# Substitutions in an antibody Fv against Silvimonas HPr

A strand glutamate stood out in the site on the target, the phosphocarrier protein HPr from Silvimonas. In the starting antibody Fv, arginines from both the heavy chain (HC) and the light chain (LC) formed salt bridges with it, while an isoleucine and a methionine lay against it. All structures and outcomes here were computational predictions, untested by experiment.

Target sequence: MHSETFVFTDEAGLHTRPAASLVQLARTLKAEILLQRAGKSAPATNLIKLMGLGIVQGDEVTILAEGEDAADAVRQVRELFGVTHG

Starting design: VH: QVQLVQSGAEVVKPGASVKVSCKASGYDDDDYVDHWVRQAPGQGLEWIGSIRPHNGNTNYAQKFQGRATLTVDTSISTAYMELSRLRSDDTAVYYCTRRNIDDDDGIIVWGKGTTVTVSS VL: DIVMTQTPLSLSVTPGQPASISCKSSQSLQLGLELTRLSWYLQKPGQSPQSLIYKVSDRESGVPDRFSGSGSGTDFTLKISRVEAEDVGVYYCGQSRMMRLTFGSGTKVEIK

Predicted complex (target, then binder):
């Protein structure tokens, strides 16, 4: 298991377009990937549940991945959202 | 609700292979994991391996690595478990199961099992 | 691999009495803050296993409320508040982390 918490920076939040990009990425990865916010979780492969998290700019968001490639999966999701390593 | 329909009982000789099928019927999601579990007579549940068809990811218990092969034919919604170099202690009921990745849940559907008997 | 240790191996229960089954994992089953991948299964005589409880305490549809799950981290419990004849069978705990699935050895529940 590997996890990383970051502040979501996209002014429009996690709307349909970036959520769909995450779904596409997650389906190519071997790890199971969850996005977590404010005590709620959504699988990265489920667009409706991702949108249901209600992520907006400034929210703390946790990426959680489980699998042999978990660290690489977290890195790729972080890069998808343009978040610098920190 | 998905139902899992397994192939019929098999009687095979030691050293042979067996291939058990598991057909999913009903509505199905895009992303899931199928697990294969066996139960020898009078024994508990033993995990064999898993397959996630949408990305080809497979996992095997170490005991079955190199002997078990999991595949899926998505065009007919059917999963397969092949076990090679059979021994008498492979006699068991073999179950397929399905977990929907989207739901964060554990096992949600069990097949009824396929009896495989290894007999000389 | 995560090892699941289940106790007791068998229970003989008078109808209407409670039963309690313990399950311990060799590693935490918690994923992040909200998700713990611990399930309970019941195998009735002559049947395939059926899912009973998931996420420690969430009952599957149709499961009576006399079944309750509890616990966290590595220690989990299934309780049956009043055992009925239909509850006879073998109960298994199982974990589903890392797309792997391991089970406890089972607890046989019988009516005496």
């Amino acid at each position: 298991m590997h996890s990383e918490t970051f502040v979501f920076t996209d002014e429009a939040g996690l709307h349909t377009r970036p959520a769909a990009s995450l779904v596409q990425l997650a389906r190519t990865l071997k790890a199971e990937i969850l996005l977590q916010r404010a005590g709620k979780s959504a699988p990265a492969t489920n667009l409706i549940k991702l949108m249901g998290l209600g992520i907006v700019q400034g929210d703390e968001v946790t990426i959680l991945a489980e699998g042999e490639d978990a660290a690489d999966a977290v890195r790729q999701v972080r890069e998808l959202f343009g978040v610098t390593h920190g | 609700q998905v139902q899992l329909v397994q192939s019929g009982a098999e009687v095979v000789k030691p050293g042979a292979s067996v291939k058990v099928s598991c057909k999913a019927s009903g509505y199905d999601d895009d992303d899931y994991v199928d697990h294969w579990v066996r139960q020898a007579p009078g024994q508990g549940l033993e995990w064999i391996g898993s397959i996630r068809p949408h990305n080809g990811n497979t996992n095997y218990a170490q005991k079955f690595q190199g002997r078990a092969t999991l595949t899926v034919d998505t065009s007919i919604s059917t999963a397969y478990m092949e076990l090679s170099r059979l021994r008498s202690d492979d006699t068991a009921v073999y179950y397929c199961t399905r977990r929907n990745i989207d739901d964060d849940d554990g096992i949600i559907v069990w097949g009824k099992g396929t009896t495989v008997t290894v007999s000389s | 691999d995560i090892v699941m240790t289940q106790t007791p191996l068998s229970l003989s229960v008078t109808p209407g009495q409670p039963a309690s089954i313990s399950c311990k994992s060799s590693q935490s089953l918690q994923l992040g803050l909200e998700l713990t991948r611990l399930s309970w299964y019941l195998q009735k005589p002559g049947q395939s296993p059926q899912s009973l409880i998931y996420k420690v305490s969430d009952r599957e549809s149709g499961v009576p409320d006399r079944f309750s799950g509890s616990g966290s981290g590595t220690d989990f419990t299934l309780k049956i508040s009043r055992v009925e004849a239909e509850d006879v069978g073998v109960y298994y705990c199982g974990q589903s982390r890392m797309m792997r699935l391991t089970f406890g050895s089972g607890t046989k529940v019988e009516i005496k």

Numbering ran sequentially along each chain. Binder residues are marked HC or LC, and unmarked residues belong to HPr. Each round was compared with the baseline, the best design up to that point.

1. The binder bearing LC M98Q was predicted to hold HPr less well than the baseline. The CDR-L3 methionine had rested against E66 and G67, with its backbone hydrogen-bonded to E66. The glutamine variant could not be placed reliably, so the cause in this background was unclear. The starting design was kept.

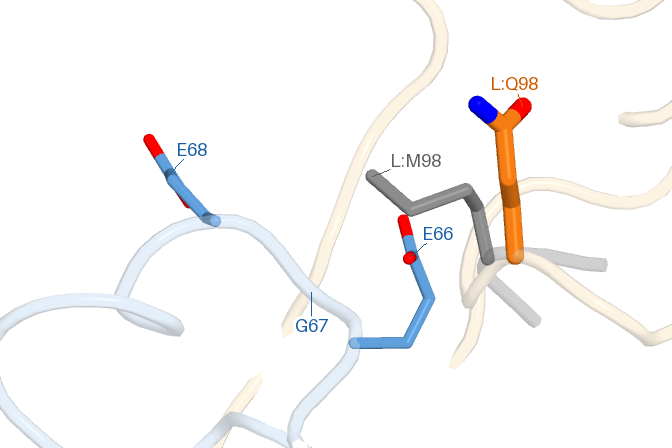
LC M98Q beside HPr E66, G67 and E68, with the old side chain in gray, the new one in orange and target residues in blue. Dashes in these pictures mark polar contacts in a single prediction; the discussion ignores those that don't recur across predictions.

2. With HC R99H in place, the modelled binder plausibly bound less well. The CDR-H3 arginine had formed a salt bridge with E32, and the variant gave no dependable pose. Histidine is shorter and mostly uncharged at neutral pH, so it probably could not replace that pairing. The arginine stayed.

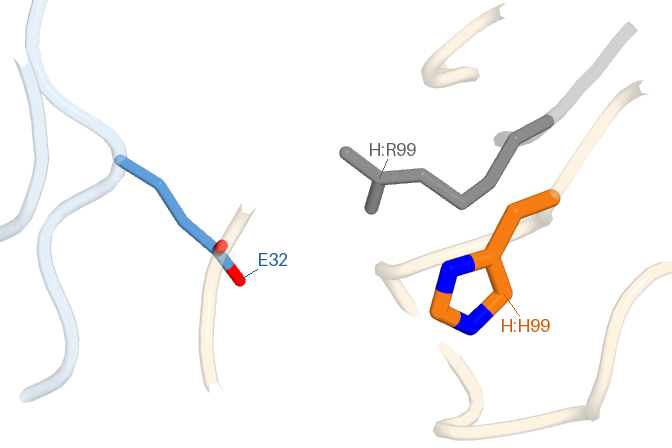
HC R99H and HPr E32.

3. Relative to the baseline, LC L31E weakened the predicted interaction. The CDR-L1 leucine had made a nonpolar contact with L64 on an HPr strand. The variant's placement was uncertain, but a carboxylate would likely be ill suited to a hydrophobic spot near acidic E32 and E66. The substitution was dropped.

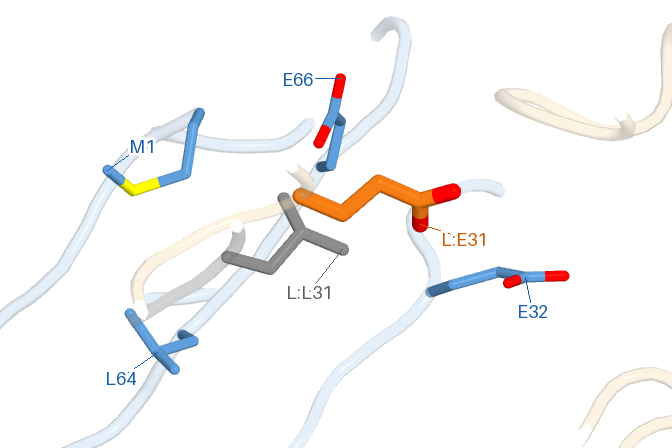
LC L31E with HPr M1, E32, L64 and E66.

4. The LC R37S binder was expected to stick less well than the baseline. This CDR-L1 arginine had supplied the light chain's salt bridge to E32, and no trustworthy complex emerged without it. Serine lacks both the reach and the charge, and together with round 2 the result suggested that neither arginine was redundant. The baseline stood.

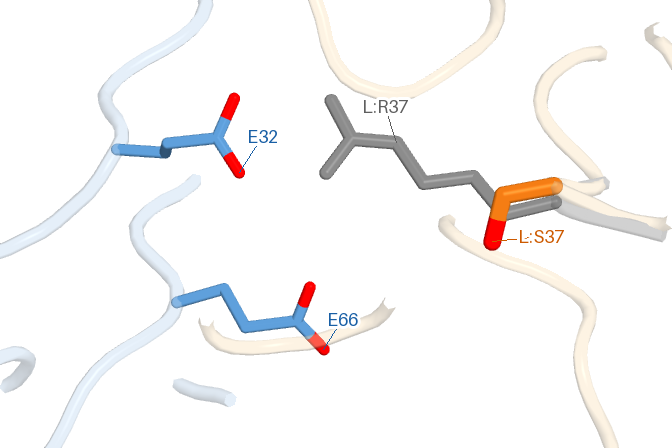
LC R37S, overlaid on the earlier design's pose, with HPr E32 and E66.

5. With HC D30W, computed binding was plausibly about the same. The CDR-H1 aspartate had only grazed R27 on an HPr helix, whereas tryptophan lay against it, as aromatic rings often do with arginine. Elsewhere, HC N57 lost its hydrogen bond to the K30 backbone. Gain and loss may have cancelled, and the substitution was not kept.

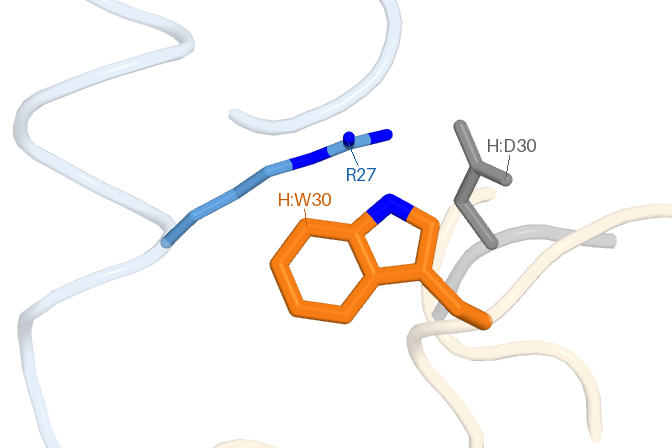
HC D30W beside HPr R27.

6. Compared with the baseline, HC I101R made the predicted interaction weaker. The CDR-H3 isoleucine had packed against E32, and the variant had no convincing docked arrangement. Although arginine complements glutamate in charge, HC R99 and LC R37 already engaged E32, so another long cation may have brought crowding and repulsion. The isoleucine remained.

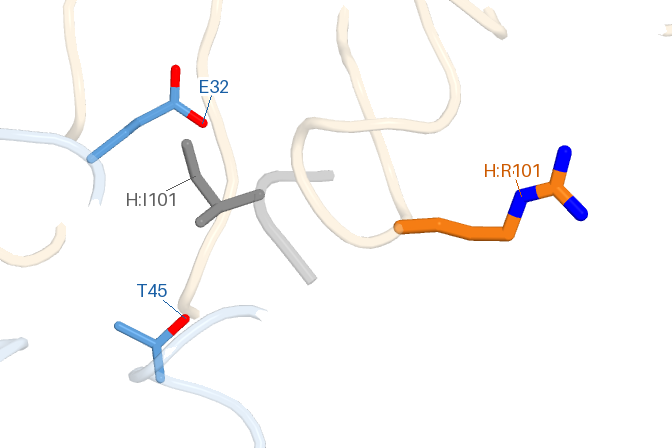
HC I101R, overlaid on the earlier design's pose, with HPr E32 and T45.

7. The binder carrying LC G32A was predicted to hold HPr better than the baseline. The CDR-L1 glycine had brushed Q36 and L64, and alanine added only a faint contact with S41, while the HC N57 hydrogen bond to the K30 backbone disappeared. These contacts did not explain the gain, though alanine may have steadied the loop by restricting its backbone. This design became the baseline.

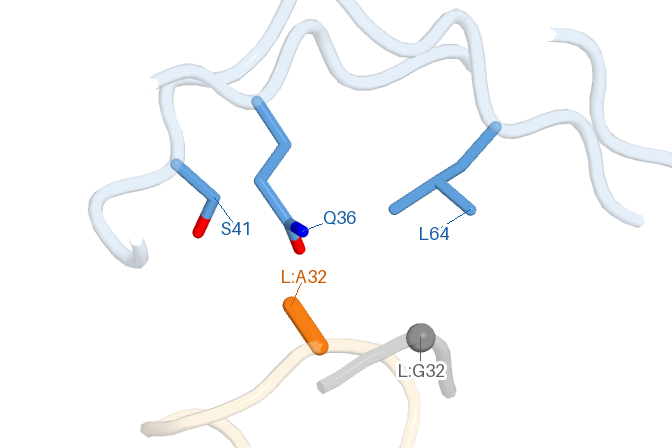
LC G32A with HPr Q36, S41 and L64.

8. With HC H54S in place, the binder plausibly bound about as well in the model. The CDR-H2 histidine had leaned on R27, and the smaller serine instead hydrogen-bonded to that residue's backbone. This looked like an even trade of packing for a polar contact, and histidine was retained.

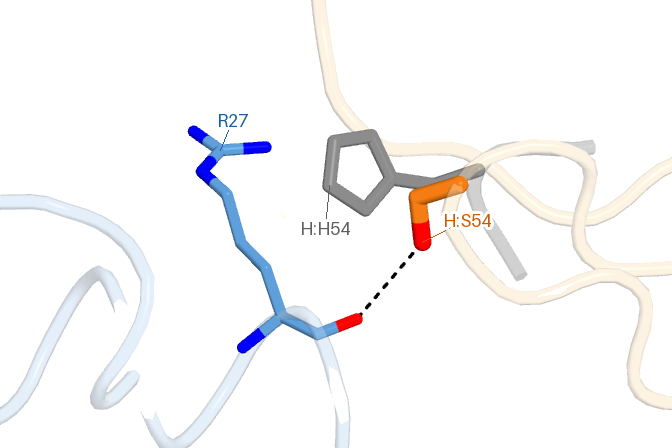
HC H54S beside HPr R27.

9. Relative to the baseline, LC E34D strengthened the predicted interaction. The CDR-L1 glutamate had merely skimmed G39. Aspartate settled against K40 and S41 and hydrogen-bonded to both the backbone and the side chain of S41. Neighboring LC L33 also gained packing on Q36 and a hydrogen bond to it from its own backbone. Since the charge was unchanged, the shorter side chain probably let the loop fit more closely against these strands. The substitution was carried forward with LC G32A.

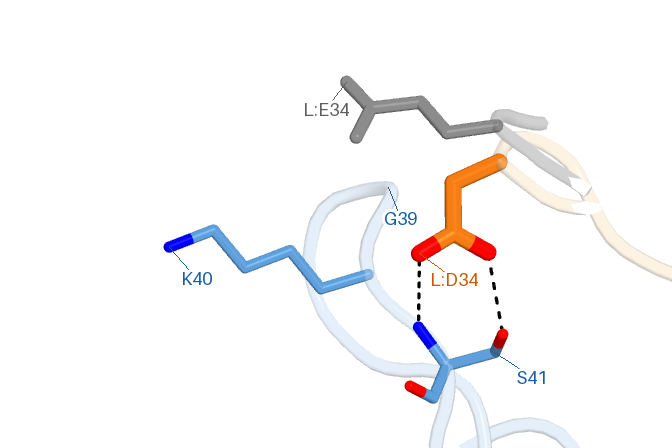
LC E34D with HPr G39, K40 and S41.

10. The HC D103N binder was expected to stick about as well as the baseline. Aspartate and asparagine at this CDR-H3 position both made only glancing contact with P43, N46 and K49, and LC L31 picked up packing against E66. The aspartate had formed a salt bridge with K49 in the starting model, but its charge seemed to matter little here. The baseline was unchanged.

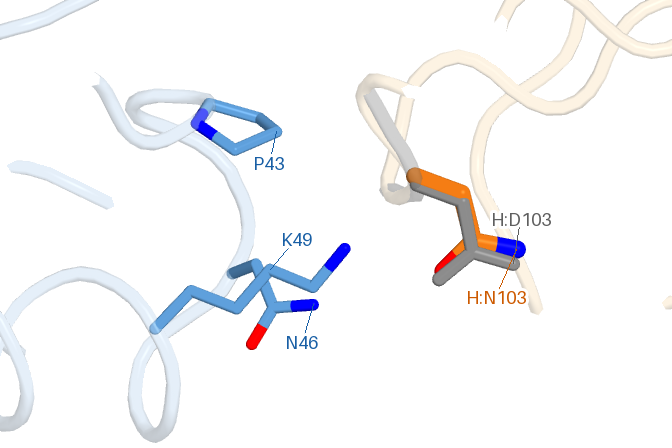
HC D103N with HPr P43, N46 and K49.

11. With LC M98Q tried again, now alongside LC G32A and LC E34D, the modelled binder plausibly bound better. Methionine's packing on E66 and G67 and its backbone hydrogen bond to E66 gave way to a light touch on E66, and LC L35 lost its packing against HPr L34. Those losses did not account for the improvement. The reversal from round 1 suggested that the altered CDR-L1 had changed what this position favored. The glutamine joined the baseline.

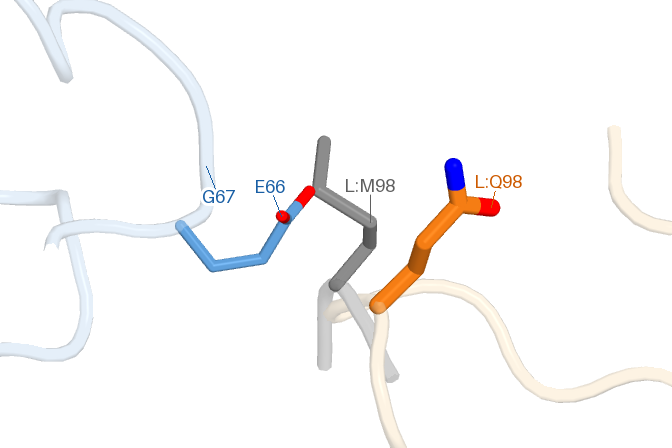
LC M98Q beside HPr E66 and G67.

12. Against the baseline, LC L33D left the predicted interaction neither clearly stronger nor weaker. Aspartate preserved the CDR-L1 leucine's backbone hydrogen bond to Q36 and its packing on Q36 and G39, and added a side-chain hydrogen bond to Q36. The cost of stripping water from a carboxylate may have offset that bond. Leucine stayed.

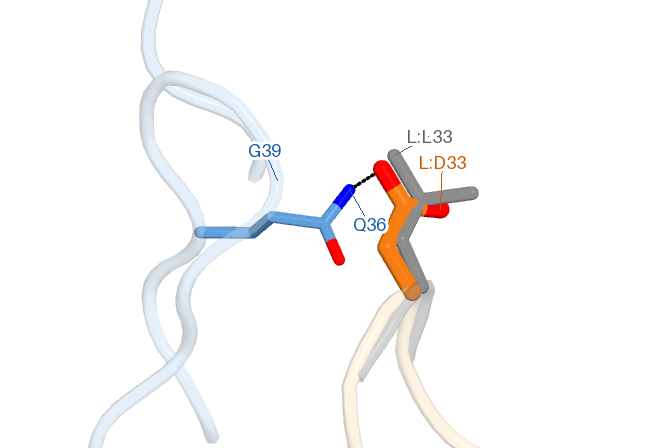
LC L33D with HPr Q36 and G39.

13. The binder bearing HC D28T was computed to hold HPr about as well as the baseline. Neither residue at this CDR-H1 position kept up any contact with the target, which likely explained the indifference. The substitution was not adopted.

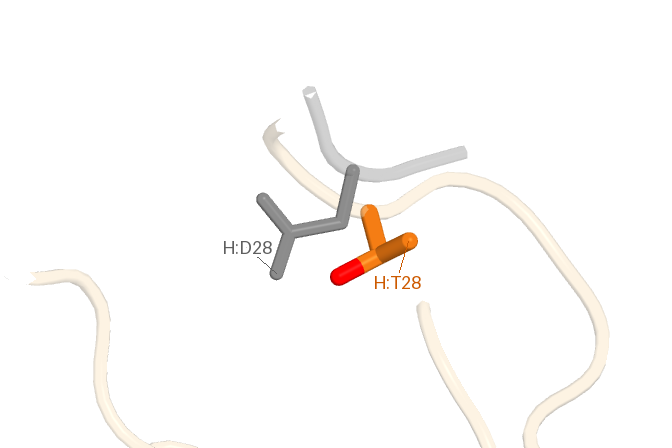
HC D28T, with no HPr residue near enough to be drawn.

14. With HC H54S retried on the newer baseline, predicted binding was again plausibly about the same. This time histidine and serine each only grazed R27, so the hydrogen bond of round 8 did not appear to be a stable feature. Histidine remained.

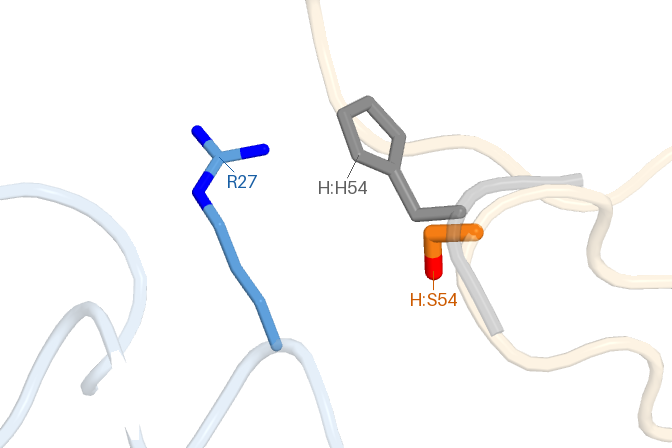
HC H54S and HPr R27.

15. Relative to the baseline, LC M99G made no clear difference to the predicted interaction. The CDR-L3 methionine had lightly touched K30, E32 and G67, while glycine made no lasting contact. Meanwhile LC L35 regained its packing on HPr L34, and the LC Q98 backbone hydrogen-bonded to E66, perhaps compensating. The methionine was kept.

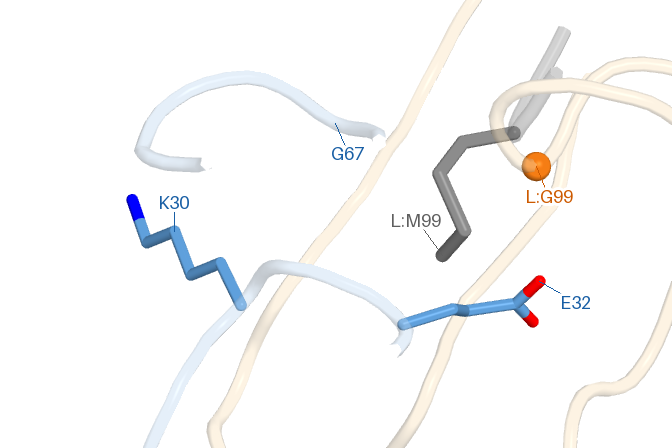
LC M99G with HPr K30, E32 and G67.

The best design overall was the round 11 baseline, carrying LC G32A, LC E34D and LC M98Q. It was predicted to bind far better than the start, and its interface was modelled with confidence.

Final design: VH: QVQLVQSGAEVVKPGASVKVSCKASGYDDDDYVDHWVRQAPGQGLEWIGSIRPHNGNTNYAQKFQGRATLTVDTSISTAYMELSRLRSDDTAVYYCTRRNIDDDDGIIVWGKGTTVTVSS VL: DIVMTQTPLSLSVTPGQPASISCKSSQSLQLALDLTRLSWYLQKPGQSPQSLIYKVSDRESGVPDRFSGSGSGTDFTLKISRVEAEDVGVYYCGQSRQMRLTFGSGTKVEIK

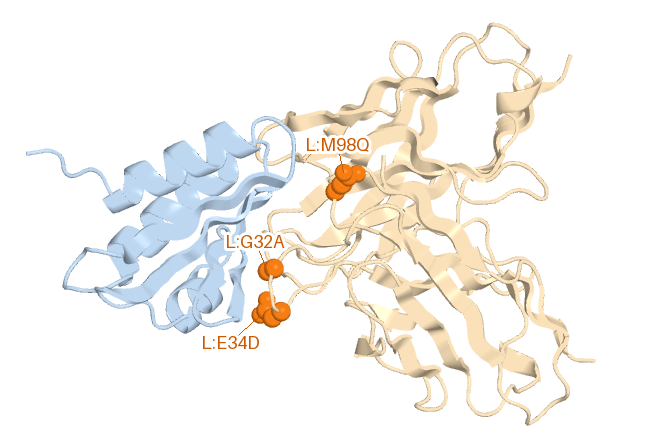
The whole final complex, with HPr in pale blue, the binder in pale orange and the side chains that differ from the start as orange spheres.

The predictions favored a binder that met E32 with arginines at HC 99 and LC 37 and with a nonpolar isoleucine at HC 101. In CDR-L1 they favored leucine at LC 31, which ended up against HPr M1 and L34, alanine over glycine at LC 32, and a short aspartate at LC 34 to hydrogen-bond with S41. Glutamine was preferred at LC 98 only in the background that had both CDR-L1 substitutions.

The final model also paired LC R97 with E66, HC D31 and HC D102 with R27, and HC D103 and HC D104 with K49, while HC R52 and HC N55 hydrogen-bonded to the HPr backbone. Of these positions only HC 103 was varied, and it tolerated asparagine.

The predictions argued against replacing either arginine at E32 with a shorter, neutral residue, adding another arginine at HC 101, or placing an acid at LC 31. An added contact alone, as with tryptophan at HC 30 or aspartate at LC 33, was not enough to improve predicted binding.